The target is an anti-sigma factor antagonist from Pseudomonadales, possibly a single domain of the full protein.

Target sequence: MSVVTEVSPDGQKLTISIKGRFDFGRHQEFRESYERLNKKPESIVVDLKEATYLDSSALGMLLLLRDHAGGEDSDIRIVNSNSDVKKILAISNFDKLFDIYPKEEAGKDSSGEKDKPQAGHLQDKLHPGKA

The starting design is a helical minibinder of 94 residues: PSKLDRMERILREALRNGDDAAALKRLERYIDGFSERDVEEVLAELKRRKEEIARRDPRVVFALLSAFIVKVVRIRLELVDEAFRVAREILEAQ

Predicted complex (target, then binder):
């Protein structure tokens, strides 16, 4: 059960991966995953691919992350939620506050590439100033 | 005792017993019964007592604020920006 963070080389993207139960016992580890950064990332991905359960403290932690990242100005995506977690997020109005991308059968959509502009998006990621 | 005092008490007792999951479950159950007015009252109390609450155990404070804000989002979404401001001020004061 762990919180794993990855920061892109330019510091612009933070990925927070939750493994196992995302509950109150993880709150300090979760806060530290984003509070210890010297630079505020421009985008954040919370990856729930290996998360098995969310409780209300986990939901609250995500909301406080959003506020830390700038609230309405934040770019936070919650990705790979399973069907149970997806239901919890929906009844808590999280779809009104976050961009949520559930785990899908085909796995076709990872961060919007389902619209097939994803091939063009590689250019943006490879050359931020050239794409 | 106020609803805020009850929320703190639930968390302190359960953390003292070393069972964080049980503490949080009891807190969730208590907050689940809040009316829209209860949400207003607890938010107002948090605003009045920011510095006092900030001196509490950070684990208690973070769990309490987290659980409360989820309830705000569920039944009083229009208050959520105010709830975030109050929570941020409390957390920054620690």
């Amino acid at each position: 059960m762990s919180v794993v963070t990855e920061v892109s080389p330019d510091g612009q993207k933070l990925t927070i991966s939750i493994k196992g139960r995302f509950d109150f016992g993880r709150h300090q580890e979760f806060r530290e995953s984003y509070e210890r950064l010297n630079k505020k990332p421009e985008s954040i991905v919370v990856d729930l691919k290996e998360a098995t359960y969310l409780d209300s403290s986990a939901l609250g932690m995500l909301l406080l992350l959003r506020d830390h990242a700038g609230g309405e100005d934040s770019d936070i995506r919650i990705v790979n939620s399973n069907s149970d977690v997806k239901k919890i997020l929906a009844i808590s109005n999280f779809d009104k506050l976050f961009d949520i991308y559930p785990k899908e059968e085909a796995g076709k959509d990872s961060s919007g590439e389902k619209d097939k502009p994803q091939a063009g998006h590689l250019q943006d990621k490879l050359h931020p100033g050239k794409a | 005792p106020s609803k805020l005092d009850r929320m703190e008490r639930i968390l302190r007792e359960a953390l003292r017993n070393g069972d964080d999951a049980a503490a949080l479950k009891r807190l969730e159950r208590y907050i689940d019964g809040f009316s829209e007015r209860d949400v207003e009252e607890v938010l107002a109390e948090l605003k009045r007592r920011k510095e006092e609450i900030a001196r509490r155990d950070p684990r208690v404070v973070f769990a309490l604020l987290s659980a409360f804000i989820v309830k705000v989002v569920r039944i009083r979404l229009e208050l959520v920006d105010e709830a975030f401001r109050v929570a941020r001020e409390i957390l920054e004061a620690q």

The site is mostly helical. Target F24, L59, M61, L63, L64 and L97 supply nonpolar surface, alongside polar groups such as target S56, D67, S92 and N93. None of these binders has been made or tested, so all structures and binding effects are predictions.

Each candidate is compared with the parent, the best design up to that point. Changes always name binder residues.

## Candidate 1

Q: Say we engineer A63->Y/I69->L into the binder. Gain, loss, or no real change in binding?

A: A large predicted gain. On binder helix 4, A63 meets only target F24, whereas tyrosine reaches target S57 too. L69 only grazes target L63, which I69 rests against. The pose shifts: binder L15, D20 and L24 leave target F24, binder F62 picks up target F24 and S57, and binder R74 hydrogen-bonds to the backbone of target I91. The broad ring may encourage this seating, though neither change is tried alone. Both carry forward into the new parent.

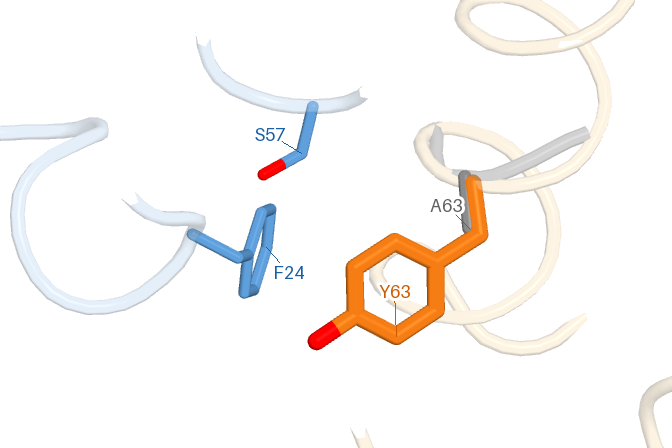
A63->Y near target F24 and S57, with the old binder laid onto the new pose, the old side chain gray, the new one orange and target residues blue. The close-ups each come from a single predicted structure, whose polar contacts are dashed; the description keeps to bonds found in a majority of the models.

## Candidate 2

Q: Would you tell me whether A21->L/R59->V is a gain or a loss for binding?

A: Seemingly a large loss, as modelled. On binder helix 4, R59 lies against target F24, while the shorter valine finds no lasting contact. On helix 2, A21 skims target R21 and Y53, and leucine skims target D23 and D55. Binder R74 also moves its hydrogen bond from the backbone of target I91 to target S92, suggesting that the pair disturbs the fit some distance away.

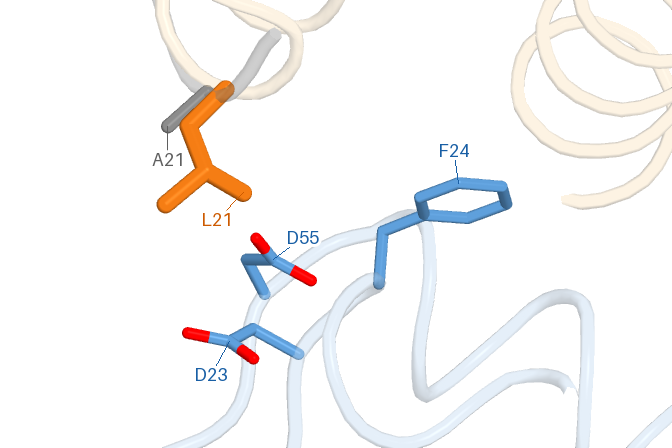
A21->L near target D23, F24 and D55, with the old binder laid onto the new pose.

## Candidate 3

Q: Would R59->L/Y63->T likely compromise the binder's hold on the target?

A: Yes, the predicted hold is far weaker. L59 keeps arginine's contact with target F24, but T63 gives up tyrosine's contacts with target F24 and S57. Binder F62 also leaves target S57, and binder R74 loses its bond to target I91. Threonine is probably too short to replace the ring, although the leucine may contribute.

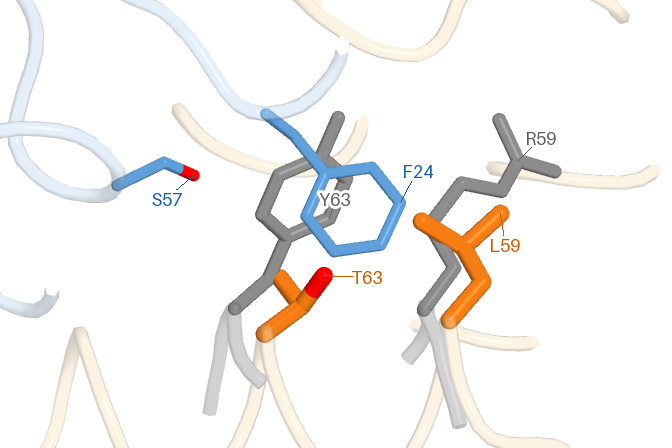
Y63->T/R59->L beside target F24 and S57.

## Candidate 4

Q: Suppose we introduce V73->A/R88->G. Gain, loss, or no real change?

A: A predicted loss. V73 on binder helix 4 nestles against target L63, N93 and L97; alanine retains only the backbone hydrogen bond to target N93. On helix 5, glycine removes the salt bridge from R88 to target D67 and may loosen the helix. A new bridge between binder D81 and target R66 apparently does not compensate.

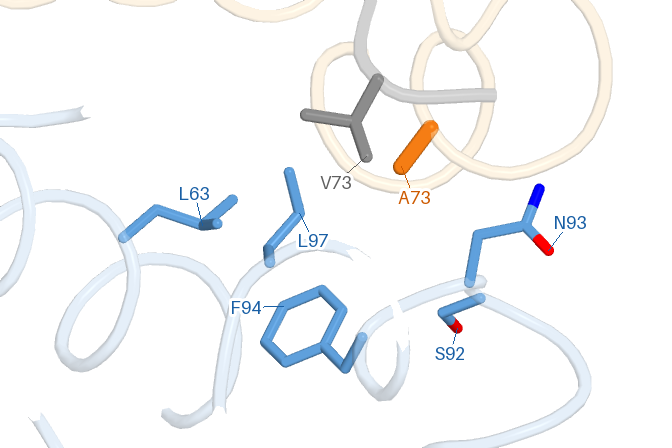
V73->A among target L63, S92, N93, F94 and L97.

## Candidate 5

Q: In your view, is E28->R/R74->K a gain or a loss?

A: Seemingly a loss, and a large one in the prediction. E28 on binder helix 2 hydrogen-bonds to target S56, whereas arginine merely brushes target I91. K74 on helix 4 still meets target S92 but lacks the hydrogen bonds that R74 makes to target I91 and N93. Lysine preserves charge without arginine's reach, and losing polar anchors at both positions may explain the drop.

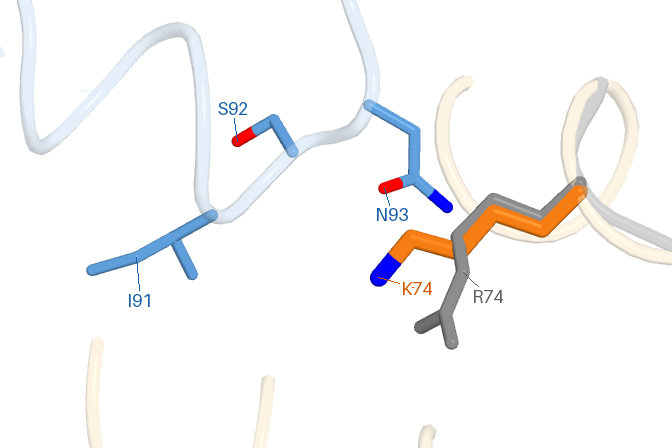
R74->K near target I91, S92 and N93, with the old binder laid onto the new pose.

## Candidate 6

Q: Is F62->N/A67->H likely to weaken the hold?

A: Yes, it is predicted to weaken greatly. In the parent, F62 on helix 4 spans target F24, H27, S57, M61 and L64, while binder A67 just reaches target S56. The candidate cannot be placed reliably, so its contacts are unknown. Polar asparagine may be a poor match for that largely greasy patch, and histidine may crowd the interface.

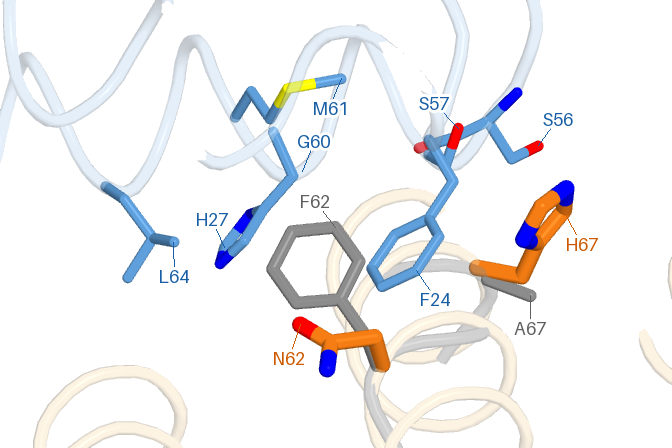
F62->N/A67->H laid onto the parent's pose, near target F24, H27, S56, S57, M61 and L64.

## Candidate 7

Q: Say we build in N17->G/F84->T. Does binding rise, fall, or stay put?

A: It rises sharply in the prediction. Position 17 on binder helix 1 has no stable target contact either way. On helix 5, threonine meets target L63, L64 and D67, just as phenylalanine does. However, binder L69 now meets target L63, binder V80 meets target L97, and binder D81 bridges to target R66, while binder R74 loses its backbone bond to target N93. A smaller residue at 84 may let the helices settle closer, though the glycine could also matter. Both changes pass into the new parent.

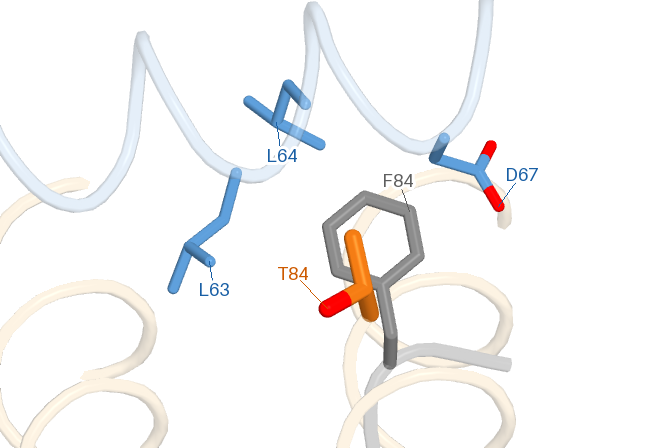
F84->T beside target L63, L64 and D67.

## Candidate 8

Q: Would you call A21->V/F62->L a gain or a loss?

A: Seemingly neither; a predicted wash. Binder position 21 stays at the fringe, near target Y53. L62 keeps target F24 and adds H27, but gives up target S57, M61 and L64. Binder S66 picks up target S57, and binder R74 regains its backbone bond to target N93. These gains, with leucine's nonpolar character, may offset the missing ring. The parent stays.

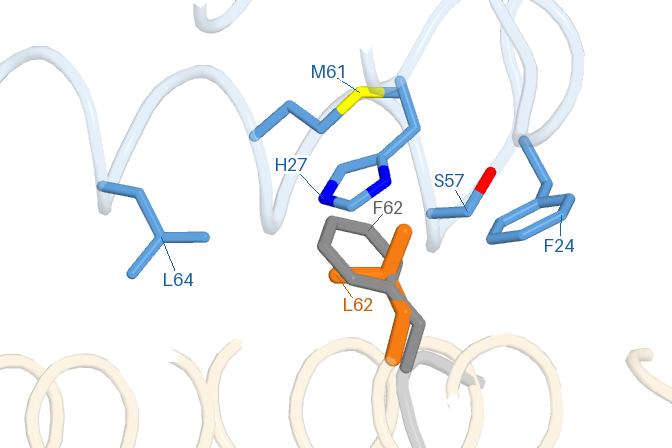
F62->L among target F24, H27, S57, M61 and L64.

## Candidate 9

Q: Would K3->L/A54->R compromise the hold?

A: Unlikely; the modelled hold stays about the same. Position 3 on binder helix 1 loses a charge and position 54 on helix 3 gains one. Neither engages the target before or after, which probably explains the indifference.

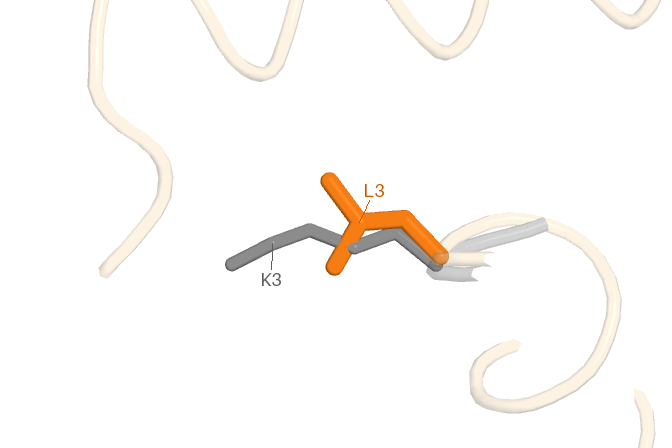
K3->L, with no target residue close enough to draw.

## Candidate 10

Q: Say we make S66->N/T84->I. Gain, loss, or no real change?

A: A computed loss. S66 on binder helix 4 lightly touches target S56, S57 and G60, and asparagine presses against the latter two. I84 keeps target L63 and D67 but loses L64. Binder F62 also leaves target L64, and binder L24 leaves target S56. Added bulk at either position may prop the surfaces apart.

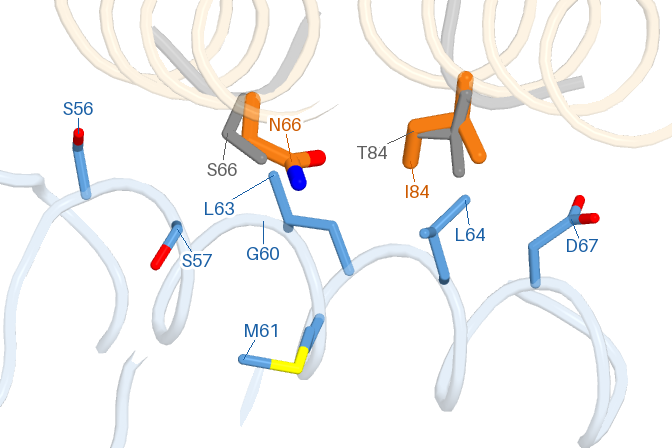
T84->I/S66->N near target S57, G60, L63, L64 and D67.

## Candidate 11

Q: Could you say whether R59->D/R88->A helps or hurts binding?

A: Seemingly neither, by prediction. D59 still lies against target F24 despite the reversed charge. A88 loses the salt bridge to target D67, but binder R85 forms one instead. The neighboring arginine may be covering the loss, and neither original arginine appears essential here.

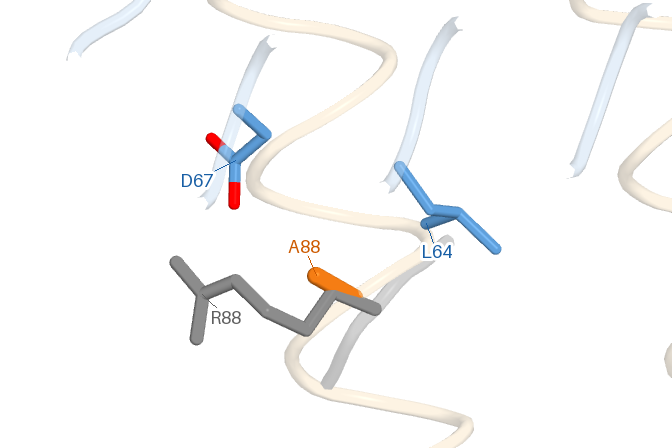
R88->A beside target L64 and D67.

## Candidate 12

Q: Would E28->M/R88->E likely loosen the binder's grip?

A: Yes, the expected grip is much weaker. The parent's E28 hydrogen-bonds to target S56, and its R88 pairs with target D67. No dependable bound arrangement emerges for the candidate, leaving only inference: methionine is a poor hydrogen-bond partner, and glutamate at 88 could repel target D67.

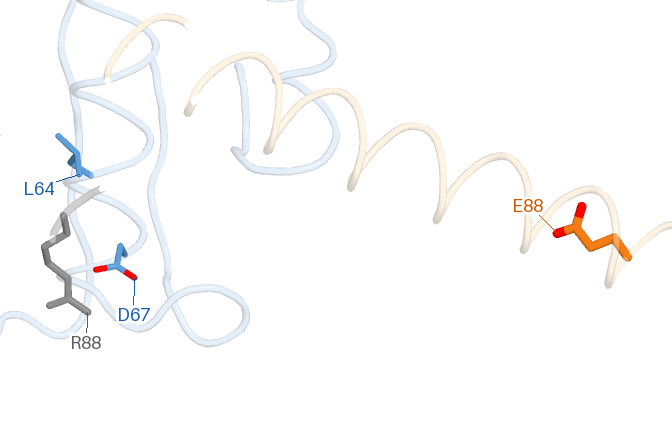
R88->E laid onto the parent's pose, near target L64 and D67.

## Candidate 13

Q: Suppose the binder carries V80->D/R88->A. Gain, loss, or much the same?

A: A predicted loss. V80 on binder helix 5 rests on target L97, while aspartate finds no stable partner. A88 again drops the bridge to target D67. Binder L79 and R85 gain contacts, but binder V73, L77 and T84 each give one up. Since R88->A is tolerated in candidate 11, the likelier cause is a charge placed beside nonpolar target L97.

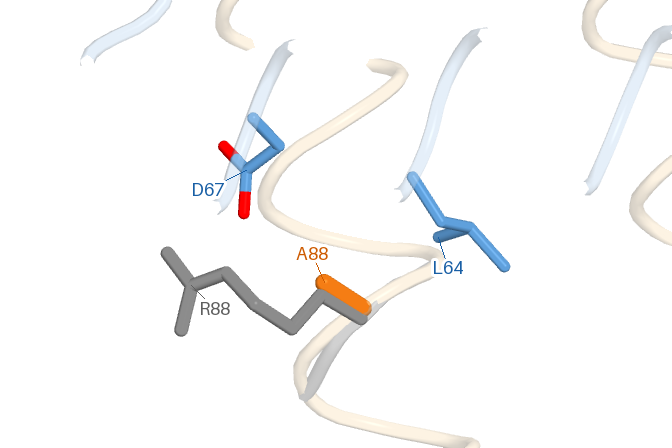
R88->A near target L64 and D67, with the old binder laid onto the new pose.

## Candidate 14

Q: Do you see R16->A/T84->V as a gain or a loss?

A: Seemingly a wash, as computed. Position 16 on binder helix 1 stays clear of the interface. Valine resembles threonine in shape and keeps target L63, L64 and D67, suggesting that size matters more at binder position 84 than the hydroxyl does.

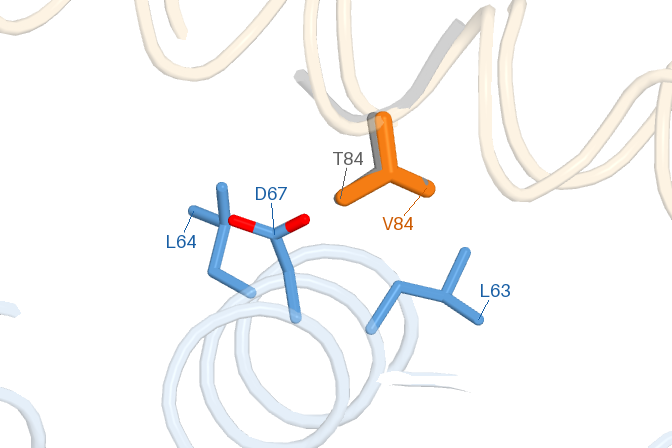
T84->V beside target L63, L64 and D67.

## Candidate 15

Q: Is V70->Y/T84->L likely to compromise the hold?

A: Yes, the predicted hold weakens. V70 on binder helix 4 touches target L59, and tyrosine adds target S56 and S92. L84 keeps threonine's partners. Yet binder L69 loses target L63, binder V80 loses target L97, and binder R74 loses its bond to target I91. The larger side chains may make their contacts at their neighbors' expense.

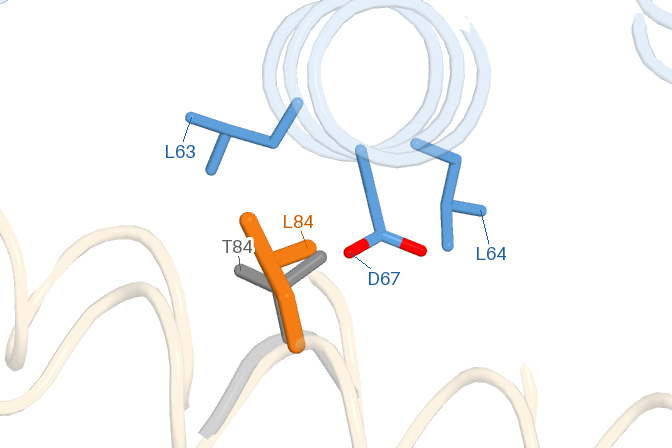
T84->L near target L63, L64 and D67, with the old binder laid onto the new pose.

## Candidate 16

Q: Say we engineer in S66->Q/L77->E. Gain, loss, or no real change?

A: A modelled loss. Where serine makes only glancing contact, Q66 presses on target S57 and G60 and hydrogen-bonds to the backbone of target M61. On helix 5, E77 keeps leucine's contacts with target K96 and L97 and adds a salt bridge to that lysine. But binder L24 and F62 lose target S56 and L64 respectively, and binder V73 loses its bond to target N93. Crowding, or the cost of partly burying a charge, may outweigh the new bonds.

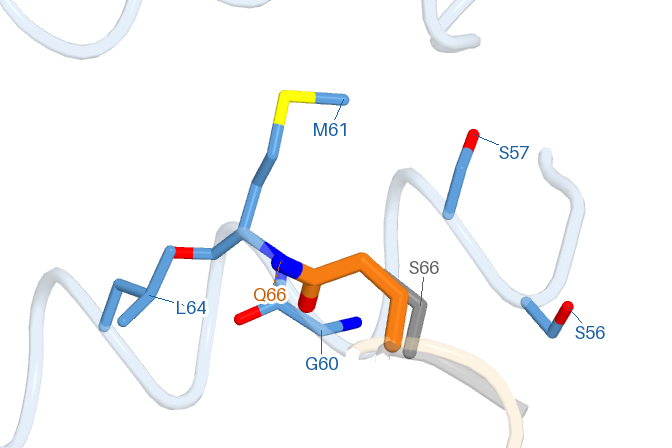
S66->Q among target S56, S57, G60, M61 and L64.

## Candidate 17

Q: Would you judge L24->K/D81->K a gain or a loss?

A: Seemingly neither; predicted binding is about level. On binder helix 2, K24 trades leucine's contacts with target D55 and S56 for a salt bridge to that aspartate. On helix 5, K81 gives up the bridge to target R66, escapes the like charge of target E72, and only brushes target D67. Binder Y63 also loses target S57. The effects may simply cancel.

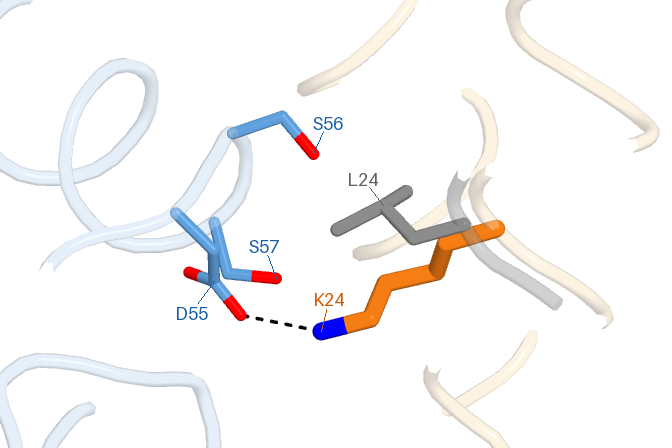
L24->K beside target D55, S56 and S57.

## The best design

Candidate 7 ranks best, with predicted binding far better than the start. It carries N17->G/A63->Y/I69->L/F84->T.

Final sequence: PSKLDRMERILREALRGGDDAAALKRLERYIDGFSERDVEEVLAELKRRKEEIARRDPRVVFYLLSAFLVKVVRIRLELVDEATRVAREILEAQ

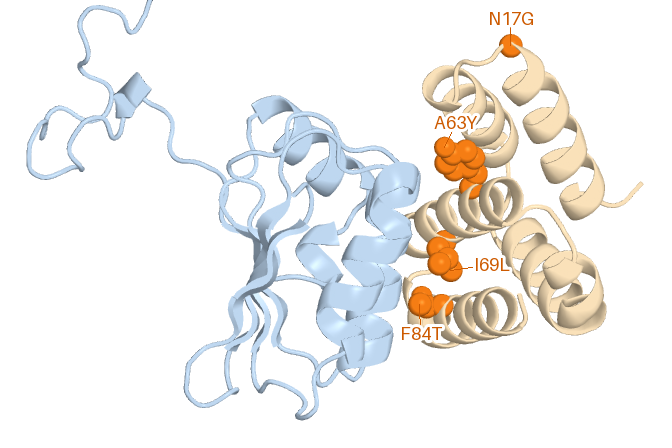
The whole final complex, with the target pale blue, the binder pale orange and side chains that differ from the start as orange spheres.

## What this target wants

The predictions favor a close, largely nonpolar fit along binder helices 4 and 5, though paired changes leave individual roles inferred. Around target F24, they favor a large ring such as tyrosine at binder position 63, with phenylalanine or leucine at 62. Binder L69, V70, V73, L77 and V80 cover target L59, L63 and L97. Compact residues appear to suit binder positions 66 (serine) and 84 (threonine or valine).

The favored polar anchors are binder E28, bonded to target S56, and binder R74, bonded to the backbone of target I91. An arginine facing target D67 fits well, apparently from either binder position 88 or 85.

The predictions argue against extra bulk at binder positions 66, 70 and 84, smaller side chains at 63 and 73, a small polar residue at 62, and acids at 77, 80 or 88. They favor preserving the fit of the whole face over adding a local bond that disturbs it.